# Refining a minibinder against a YlxR domain-containing protein

The target is a YlxR domain-containing protein from Actinomycetes.

Target sequence: MSGRTRVRACPQRTCVGCRKRSDKPDLLRVVQSGGHCVPDLRGTLPGRGAYVHPTSFCLDQAVRRRAFNRAFRGPGPFDVTEVRRQLEQIDHAEP

Starting binder: PIDYDEIDRFFYERVKENPDVDDDDDINAIVVFFSEEVPRDSIAELDIYFKRIKKLFIEWKAQQ

Co-folded model of the target and the binder:
Amino acid sequence: MSGRTRVRACPQRTCVGCRKRSDKPDLLRVVQSGGHCVPDLRGTLPGRGAYVHPTSFCLDQAVRRRAFNRAFRGPGPFDVTEVRRQLEQIDHAEP
Amino acid sequence: PIDYDEIDRFFYERVKENPDVDDDDDINAIVVFFSEEVPRDSIAELDIYFKRIKKLFIEWKAQQ
Repeated sequence: MSGRTRVRACPQRTCVGCRKRSDKPDLLRVVQSGGHCVPDLRGTLPGRGAYVHPTSFCLDQAVRRRAFNRAFRGPGPFDVTEVRRQLEQIDHAEP
Repeated sequence: PIDYDEIDRFFYERVKENPDVDDDDDINAIVVFFSEEVPRDSIAELDIYFKRIKKLFIEWKAQQ
């Protein structure tokens, strides 16, 4: 198989919690559905998204700053229960 | 009234740091941050900011 052109630098996105940029795969995309924040693990769900580092600190910062309200164009509150459970699963995977 | 000069200054400051913006979600993050620097809490104005910033990115990329 012939070689491909060189891979470009990974696309970056900005965490709406801490405002720092990271490679897209290192961030969790969050979308809104019916007043709930839904984790988008593959980054393919339709609608407006917001990226956040998959840590409780960055999630809490995003909630505190009302970043999801602005990102999703709604007064909220947007329920983050599912996103928080996703983060806890990552943390609890450690043996 | 909307202060387009403030939006444009915010855009040009950020485009130098983020020249690889190519997605509506990333433009939307810029709008989120801009709205934190403007002392207004109007969600209706965010779509105006989004449209302005997206237009500026399209124009900027066309010049590259």

Every structure and every change in binding described here comes from computation, not from measurement.

## The binder's loops and neighboring helices

The first trial puts glutamate in place of Asp22 and threonine in place of Arg40, both in binder loops. Predicted affinity rises. Glu22 keeps the salt bridge to target Arg13 and also packs against it, while the backbone at position 40 gains a hydrogen bond to target Arg70. Removing a positive charge may also suit this arginine-rich surface, though neither edit is tested alone. This variant becomes the working design.

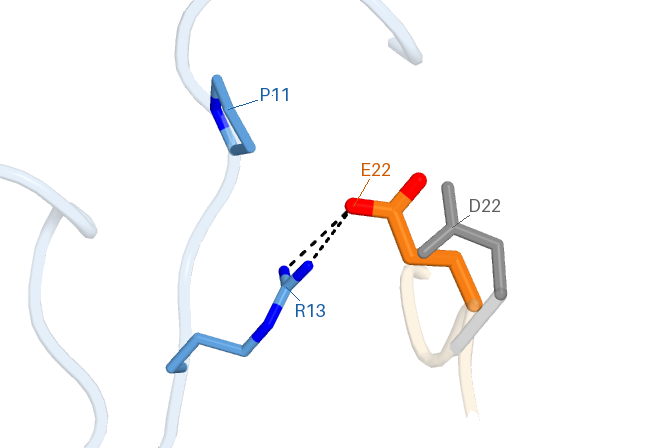
Glutamate (orange) in place of Asp22 (gray), with target Pro11 and Arg13 (blue). These views use one predicted model apiece and draw its polar contacts as dashes; some don't hold up in repeat predictions, and the text doesn't count them.

Next come valine in place of Ala29 in helix 2, arginine in place of Thr40, and phenylalanine in place of Ile43 in helix 3. The variant is predicted to bind far more weakly and is dropped. No reliable bound structure emerges. Ala29 grazes target Thr14 and Val16, and Ile43 rests on target Arg73, Gly74 and Pro75, so larger side chains might crowd either spot.

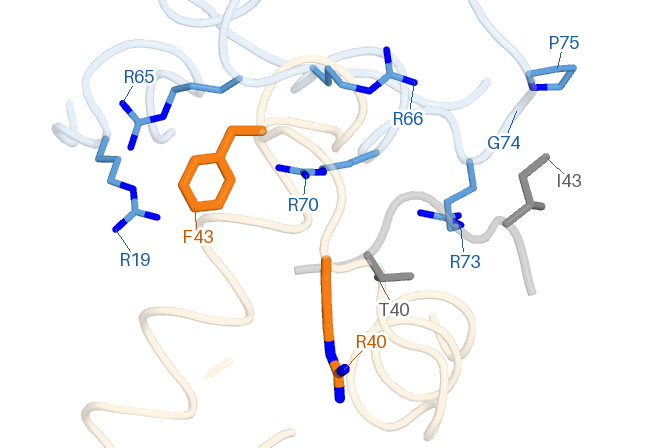
Phenylalanine in place of Ile43 and arginine in place of Thr40, overlaid on the earlier pose near target Arg70, Arg73, Gly74 and Pro75.

## The face of helix 2

With alanine in place of Phe33 and tyrosine in place of Glu36, predicted affinity falls sharply. Phe33 lies across target Thr14, Val16 and Arg19, whereas alanine only brushes Arg19. Tyr36 hydrogen-bonds to the target's Val16 backbone but cannot reproduce glutamate's salt bridges to Arg19 and Arg65. Lost packing and lost charge pairing probably both matter, and neither edit is kept.

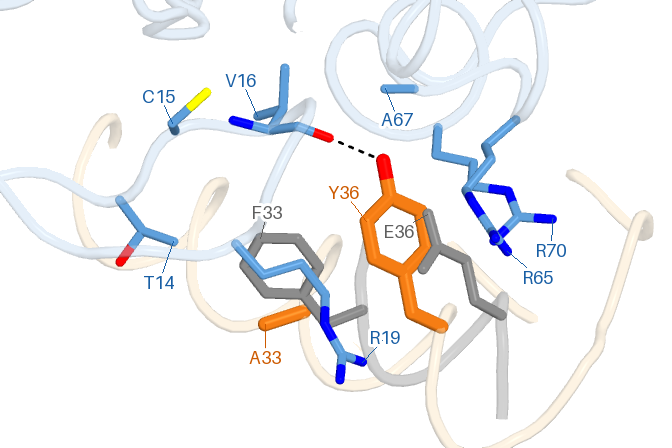
Alanine in place of Phe33 and tyrosine in place of Glu36, with target Thr14, Val16, Arg19 and Arg65.

Another trial puts isoleucine in place of Asp26 and valine in place of Phe33. Predicted binding is greatly reduced, so the working design stands. The variant cannot be placed on the target with confidence. Isoleucine has no charge to sustain Asp26's salt bridge to target Arg21, and valine is probably too short to cover the patch beneath the phenyl ring.

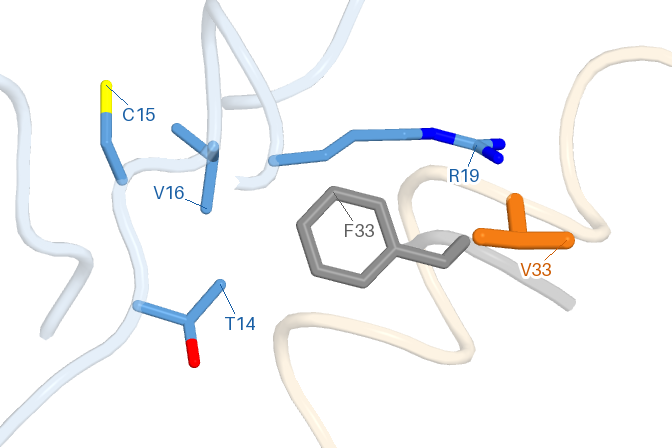
Valine in place of Phe33, overlaid on the earlier pose beside target Thr14, Cys15, Val16 and Arg19.

Tryptophan in place of Phe33, valine in place of Asp41 and phenylalanine in place of Leu46 are together expected to reduce affinity, and are set aside. Although larger, Trp33 packs only against target Arg19, losing Thr14 and Val16. In the loop, Val41 gives up salt bridges to target Arg66 and Arg70. Phe46 retains leucine's partners, target Arg70 and Arg73, making it a less likely cause.

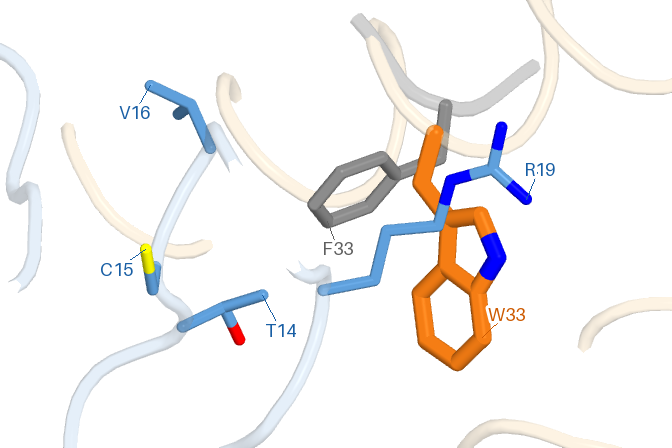
Tryptophan in place of Phe33, with target Thr14, Cys15, Val16 and Arg19.

## Helix 3 and the acidic contacts

With alanine in place of Ser35 and threonine in place of Ile43, predicted binding is essentially unchanged. Ala35 packs against target Arg70, which serine only skims, while Thr43 keeps target Arg73 but loses Gly74 and Pro75. These differences may be minor or may cancel. The working design stays as it is.

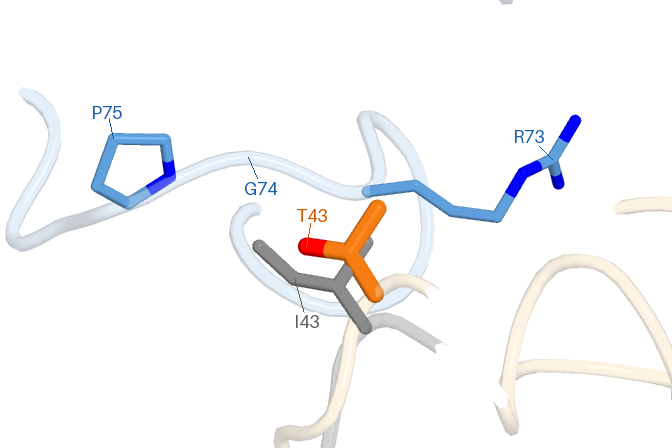
Threonine in place of Ile43, with target Arg73, Gly74 and Pro75.

The next trial combines glutamate in place of Asp20, proline in place of Glu22 and glutamate in place of Phe50. It is predicted to bind worse and is not kept. On helix 3, Glu50 trades packing against target Arg73 for salt bridges to Arg48 and Arg73. The edited loop positions, however, lose their bridges to target Arg21 and Arg13, which may outweigh that gain.

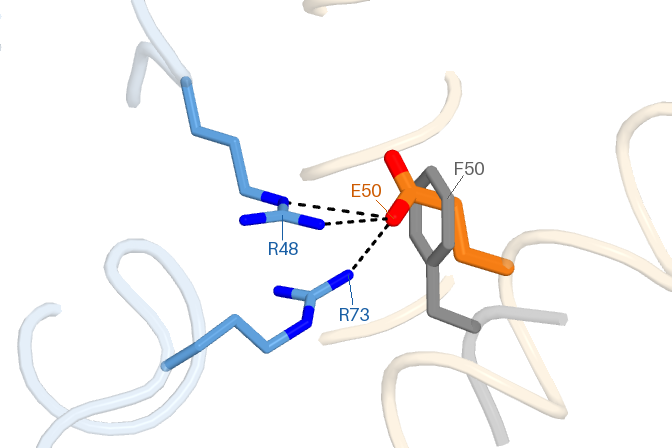
Glutamate in place of Phe50, with target Arg48 and Arg73.

Aspartate in place of Glu36, with glycine in place of Asp41, lowers predicted affinity, so both edits are discarded. Asp36 still pairs with target Arg19 and Arg65 and adds Arg70, but the shorter side chain no longer packs against Arg65. Gly41 loses the salt bridges to target Arg66 and Arg70, as valine does, suggesting that an acid is useful here.

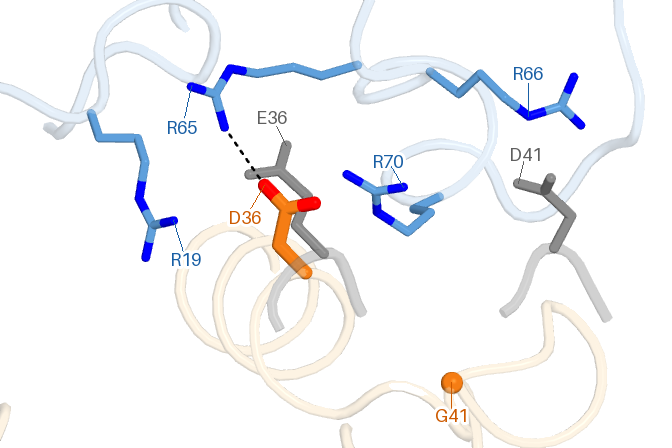
Aspartate in place of Glu36 and glycine in place of Asp41, with target Arg19, Arg65, Arg66 and Arg70.

A variant with leucine in place of Asp20 and glutamate in place of Asp25 is predicted to bind more weakly and is dropped. Leu20 forfeits the salt bridge to target Arg21. In helix 2, Glu25 still engages target Arg29 and Gly49 but loses Tyr51, and binder Asn28 loses its hydrogen bond to target Gly49. Length may matter at position 25, although the missing charge at 20 could also explain the result.

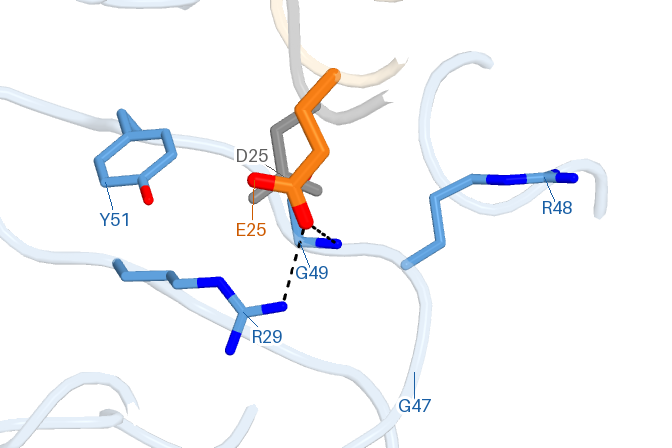
Glutamate in place of Asp25, with target Arg29, Gly49 and Tyr51.

## The rim of the interface

Glycine in place of Ser35 and alanine in place of Lys55 are expected to enhance affinity, and both join the working design. The contacts do not explain why. Position 35 still only skims target Arg70, position 55 in helix 3 has no lasting target partner, and binder Asn28 even loses its hydrogen bond to target Gly49. Removing lysine's charge might ease long-range repulsion from the basic target.

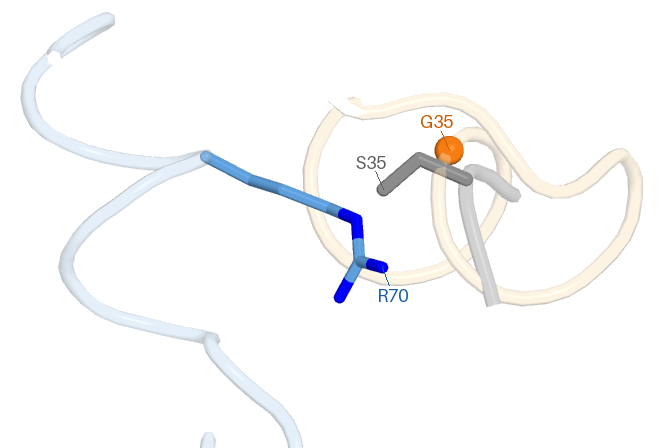
Glycine in place of Ser35, with target Arg70.

The following trial edits each helix, with methionine in place of Arg14, isoleucine in place of Val38 and methionine in place of Ile53. Predicted binding is reduced, and none is retained. The new side chains make no stable target contact. Binder Arg14's faint touch on target Thr14 disappears, and binder Asp41 stops packing against target Arg66, but these small changes offer no clear cause.

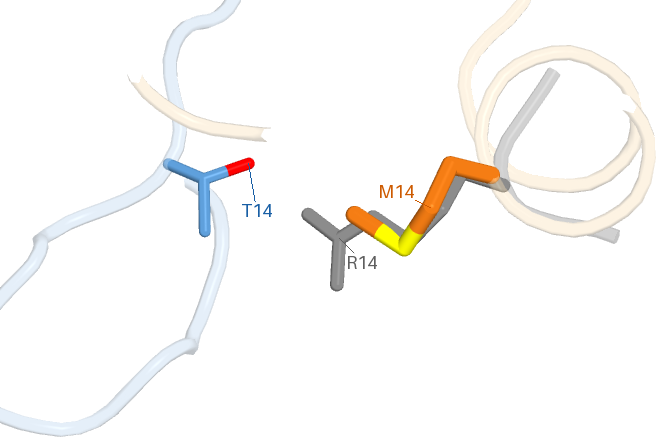
Methionine in place of binder Arg14, with target Thr14.

## Helix 2 and its flanking loops

With tryptophan in place of Phe33 and threonine in place of Ile43, the binder is predicted to bind worse, so the working design stands. Trp33 again loses target Thr14 and Val16, whereas Thr43 keeps its packing against target Arg73 and hydrogen-bonds to that residue's backbone. Since Thr43 also appears in an earlier neutral pair, a poor fit of the bulky indole ring is the likelier explanation.

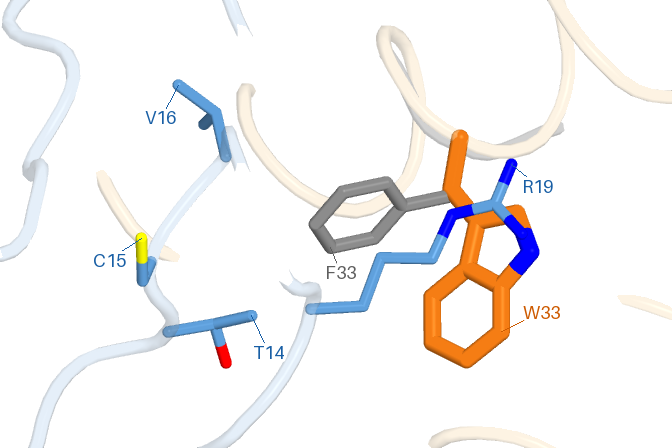
Tryptophan in place of Phe33, beside target Thr14, Cys15, Val16 and Arg19.

Next are tryptophan in place of Asp25 and aspartate in place of Glu37. Predicted affinity falls steeply, and the pair is rejected. There is no dependable model of this complex. In the working design, Asp25 pairs with target Arg29 and nestles against Gly49 and Tyr51, where a large neutral ring would probably fit badly. Glu37, which hardly reaches target Arg19, has less to lose.

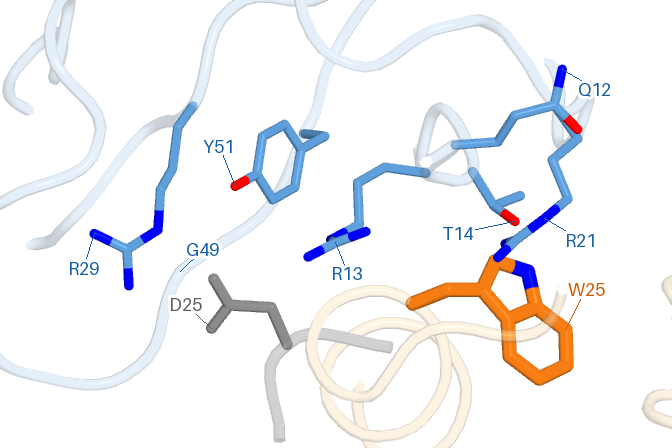
Tryptophan in place of Asp25, overlaid on the earlier pose near target Arg29, Gly49 and Tyr51.

Valine in place of Asp20 and serine in place of Asp26 are expected to reduce affinity greatly, and neither is kept. Val20 loses the salt bridge to target Arg21, and Ser26 exchanges bridges to target Arg13 and Arg21 for a glancing contact with Arg13. Even unedited binder Glu22 loses its bridge to that arginine, suggesting that these acids work as a cluster.

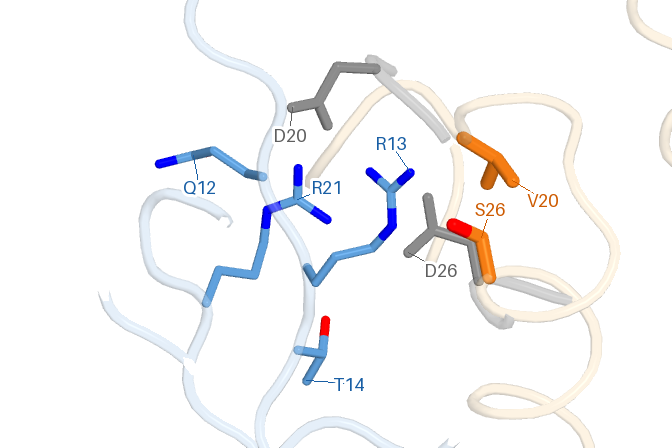
Serine in place of Asp26 and valine in place of Asp20, with target Arg13 and Arg21.

Another trial brings methionine in place of Ile30, aspartate in place of Glu37 and glycine in place of Pro39. This variant is predicted to bind more tightly and becomes the working design. Asp37 forms a salt bridge with target Arg19, perhaps because the shorter side chain positions its carboxylate better. Positions 30 and 39 make no lasting target contact before or after, but a more flexible loop could help indirectly, so the credit cannot go to one edit.

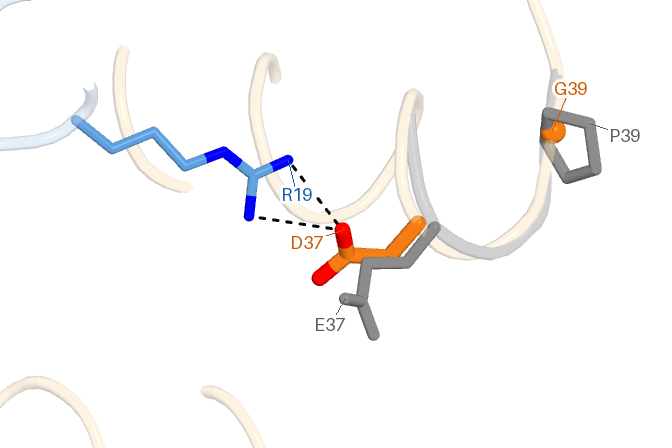
Aspartate in place of Glu37 and glycine in place of Pro39, with target Arg19.

With proline in place of Asp25, serine in place of Asp26 and tyrosine in place of Gly35, predicted binding is far weaker, and the edits are dropped. How this variant would sit on the target is uncertain. Removing the acids that pair with target Arg29, Arg13 and Arg21 is a plausible cause, while the effect of tyrosine's bulk cannot be separated out.

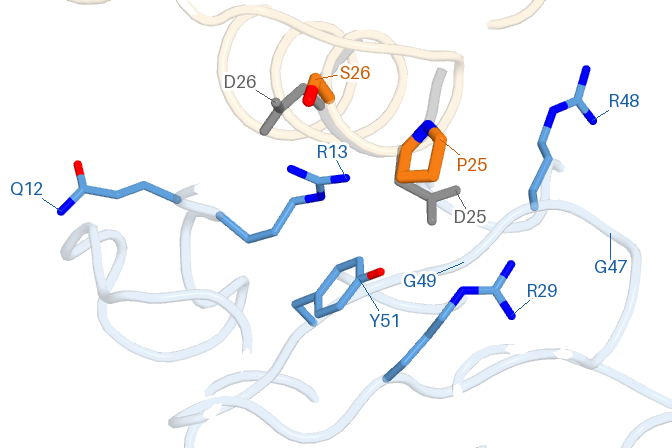
Proline in place of Asp25 and serine in place of Asp26, overlaid on the earlier pose near target Arg13, Arg29, Gly49 and Tyr51.

Lysine in place of Asp20 and proline in place of Glu36 give a variant predicted to bind much worse, leaving the working design unchanged. The edited positions lose their salt bridges to target Arg21, Arg19 and Arg65. The binder also shifts, bringing its own Arg14 near the like-charged target Arg21 and breaking Asp37's bridge to target Arg19. Charge reversal and proline's tendency to distort helices may both contribute.

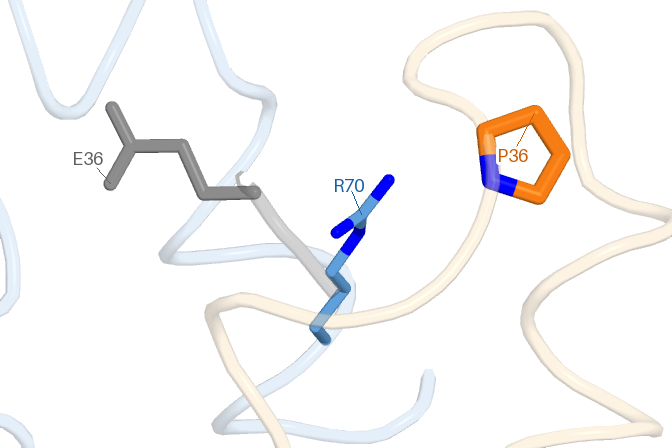
Proline in place of Glu36 near target Arg70, with the earlier binder overlaid on the new pose.

## The whole interface

The best design overall is predicted to bind far more tightly than the start. It carries Glu22, Met30, Gly35, Asp37, Gly39, Thr40 and Ala55.

Final binder: PIDYDEIDRFFYERVKENPDVEDDDDINAMVVFFGEDVGTDSIAELDIYFKRIKALFIEWKAQQ

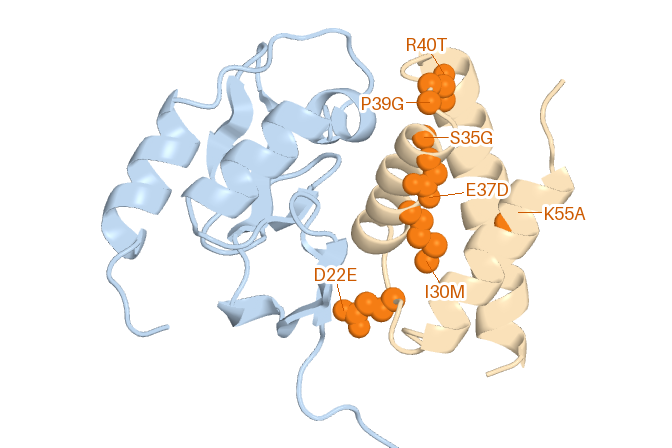
The final complex, with the target pale blue, the binder pale orange and side chains that differ from the start as orange spheres.

The predictions favor an acidic binder matched to the target's arginines. Binder Asp20, Glu22, Asp23 and Asp26 gather around target Arg13 and Arg21, while a compact aspartate at 25 meets target Arg29 and Gly49. Farther along, acids at 36 and 37 share target Arg19, binder Asp41 pairs with target Arg66 and Arg70, and binder Asp47 with target Arg48 and Arg73.

Among these charges, the models favor phenylalanine at 33, covering target Thr14, Val16 and Arg19. Nonpolar side chains at 32, 43 and 46 pack along the target from Ala67 to Arg73, where binder Asn28 adds hydrogen bonds. Position 43 appears to tolerate threonine, while 23, 28, 32 and 47 remain untested.

Although the edits are always tested in groups, the predictions consistently disfavor removing the acids at 20, 25, 26, 36 or 41, or replacing Phe33 with something smaller or bulkier. They favor preserving that core while adjusting acid length at 22 and 37 and shedding positive charges that have no target partner.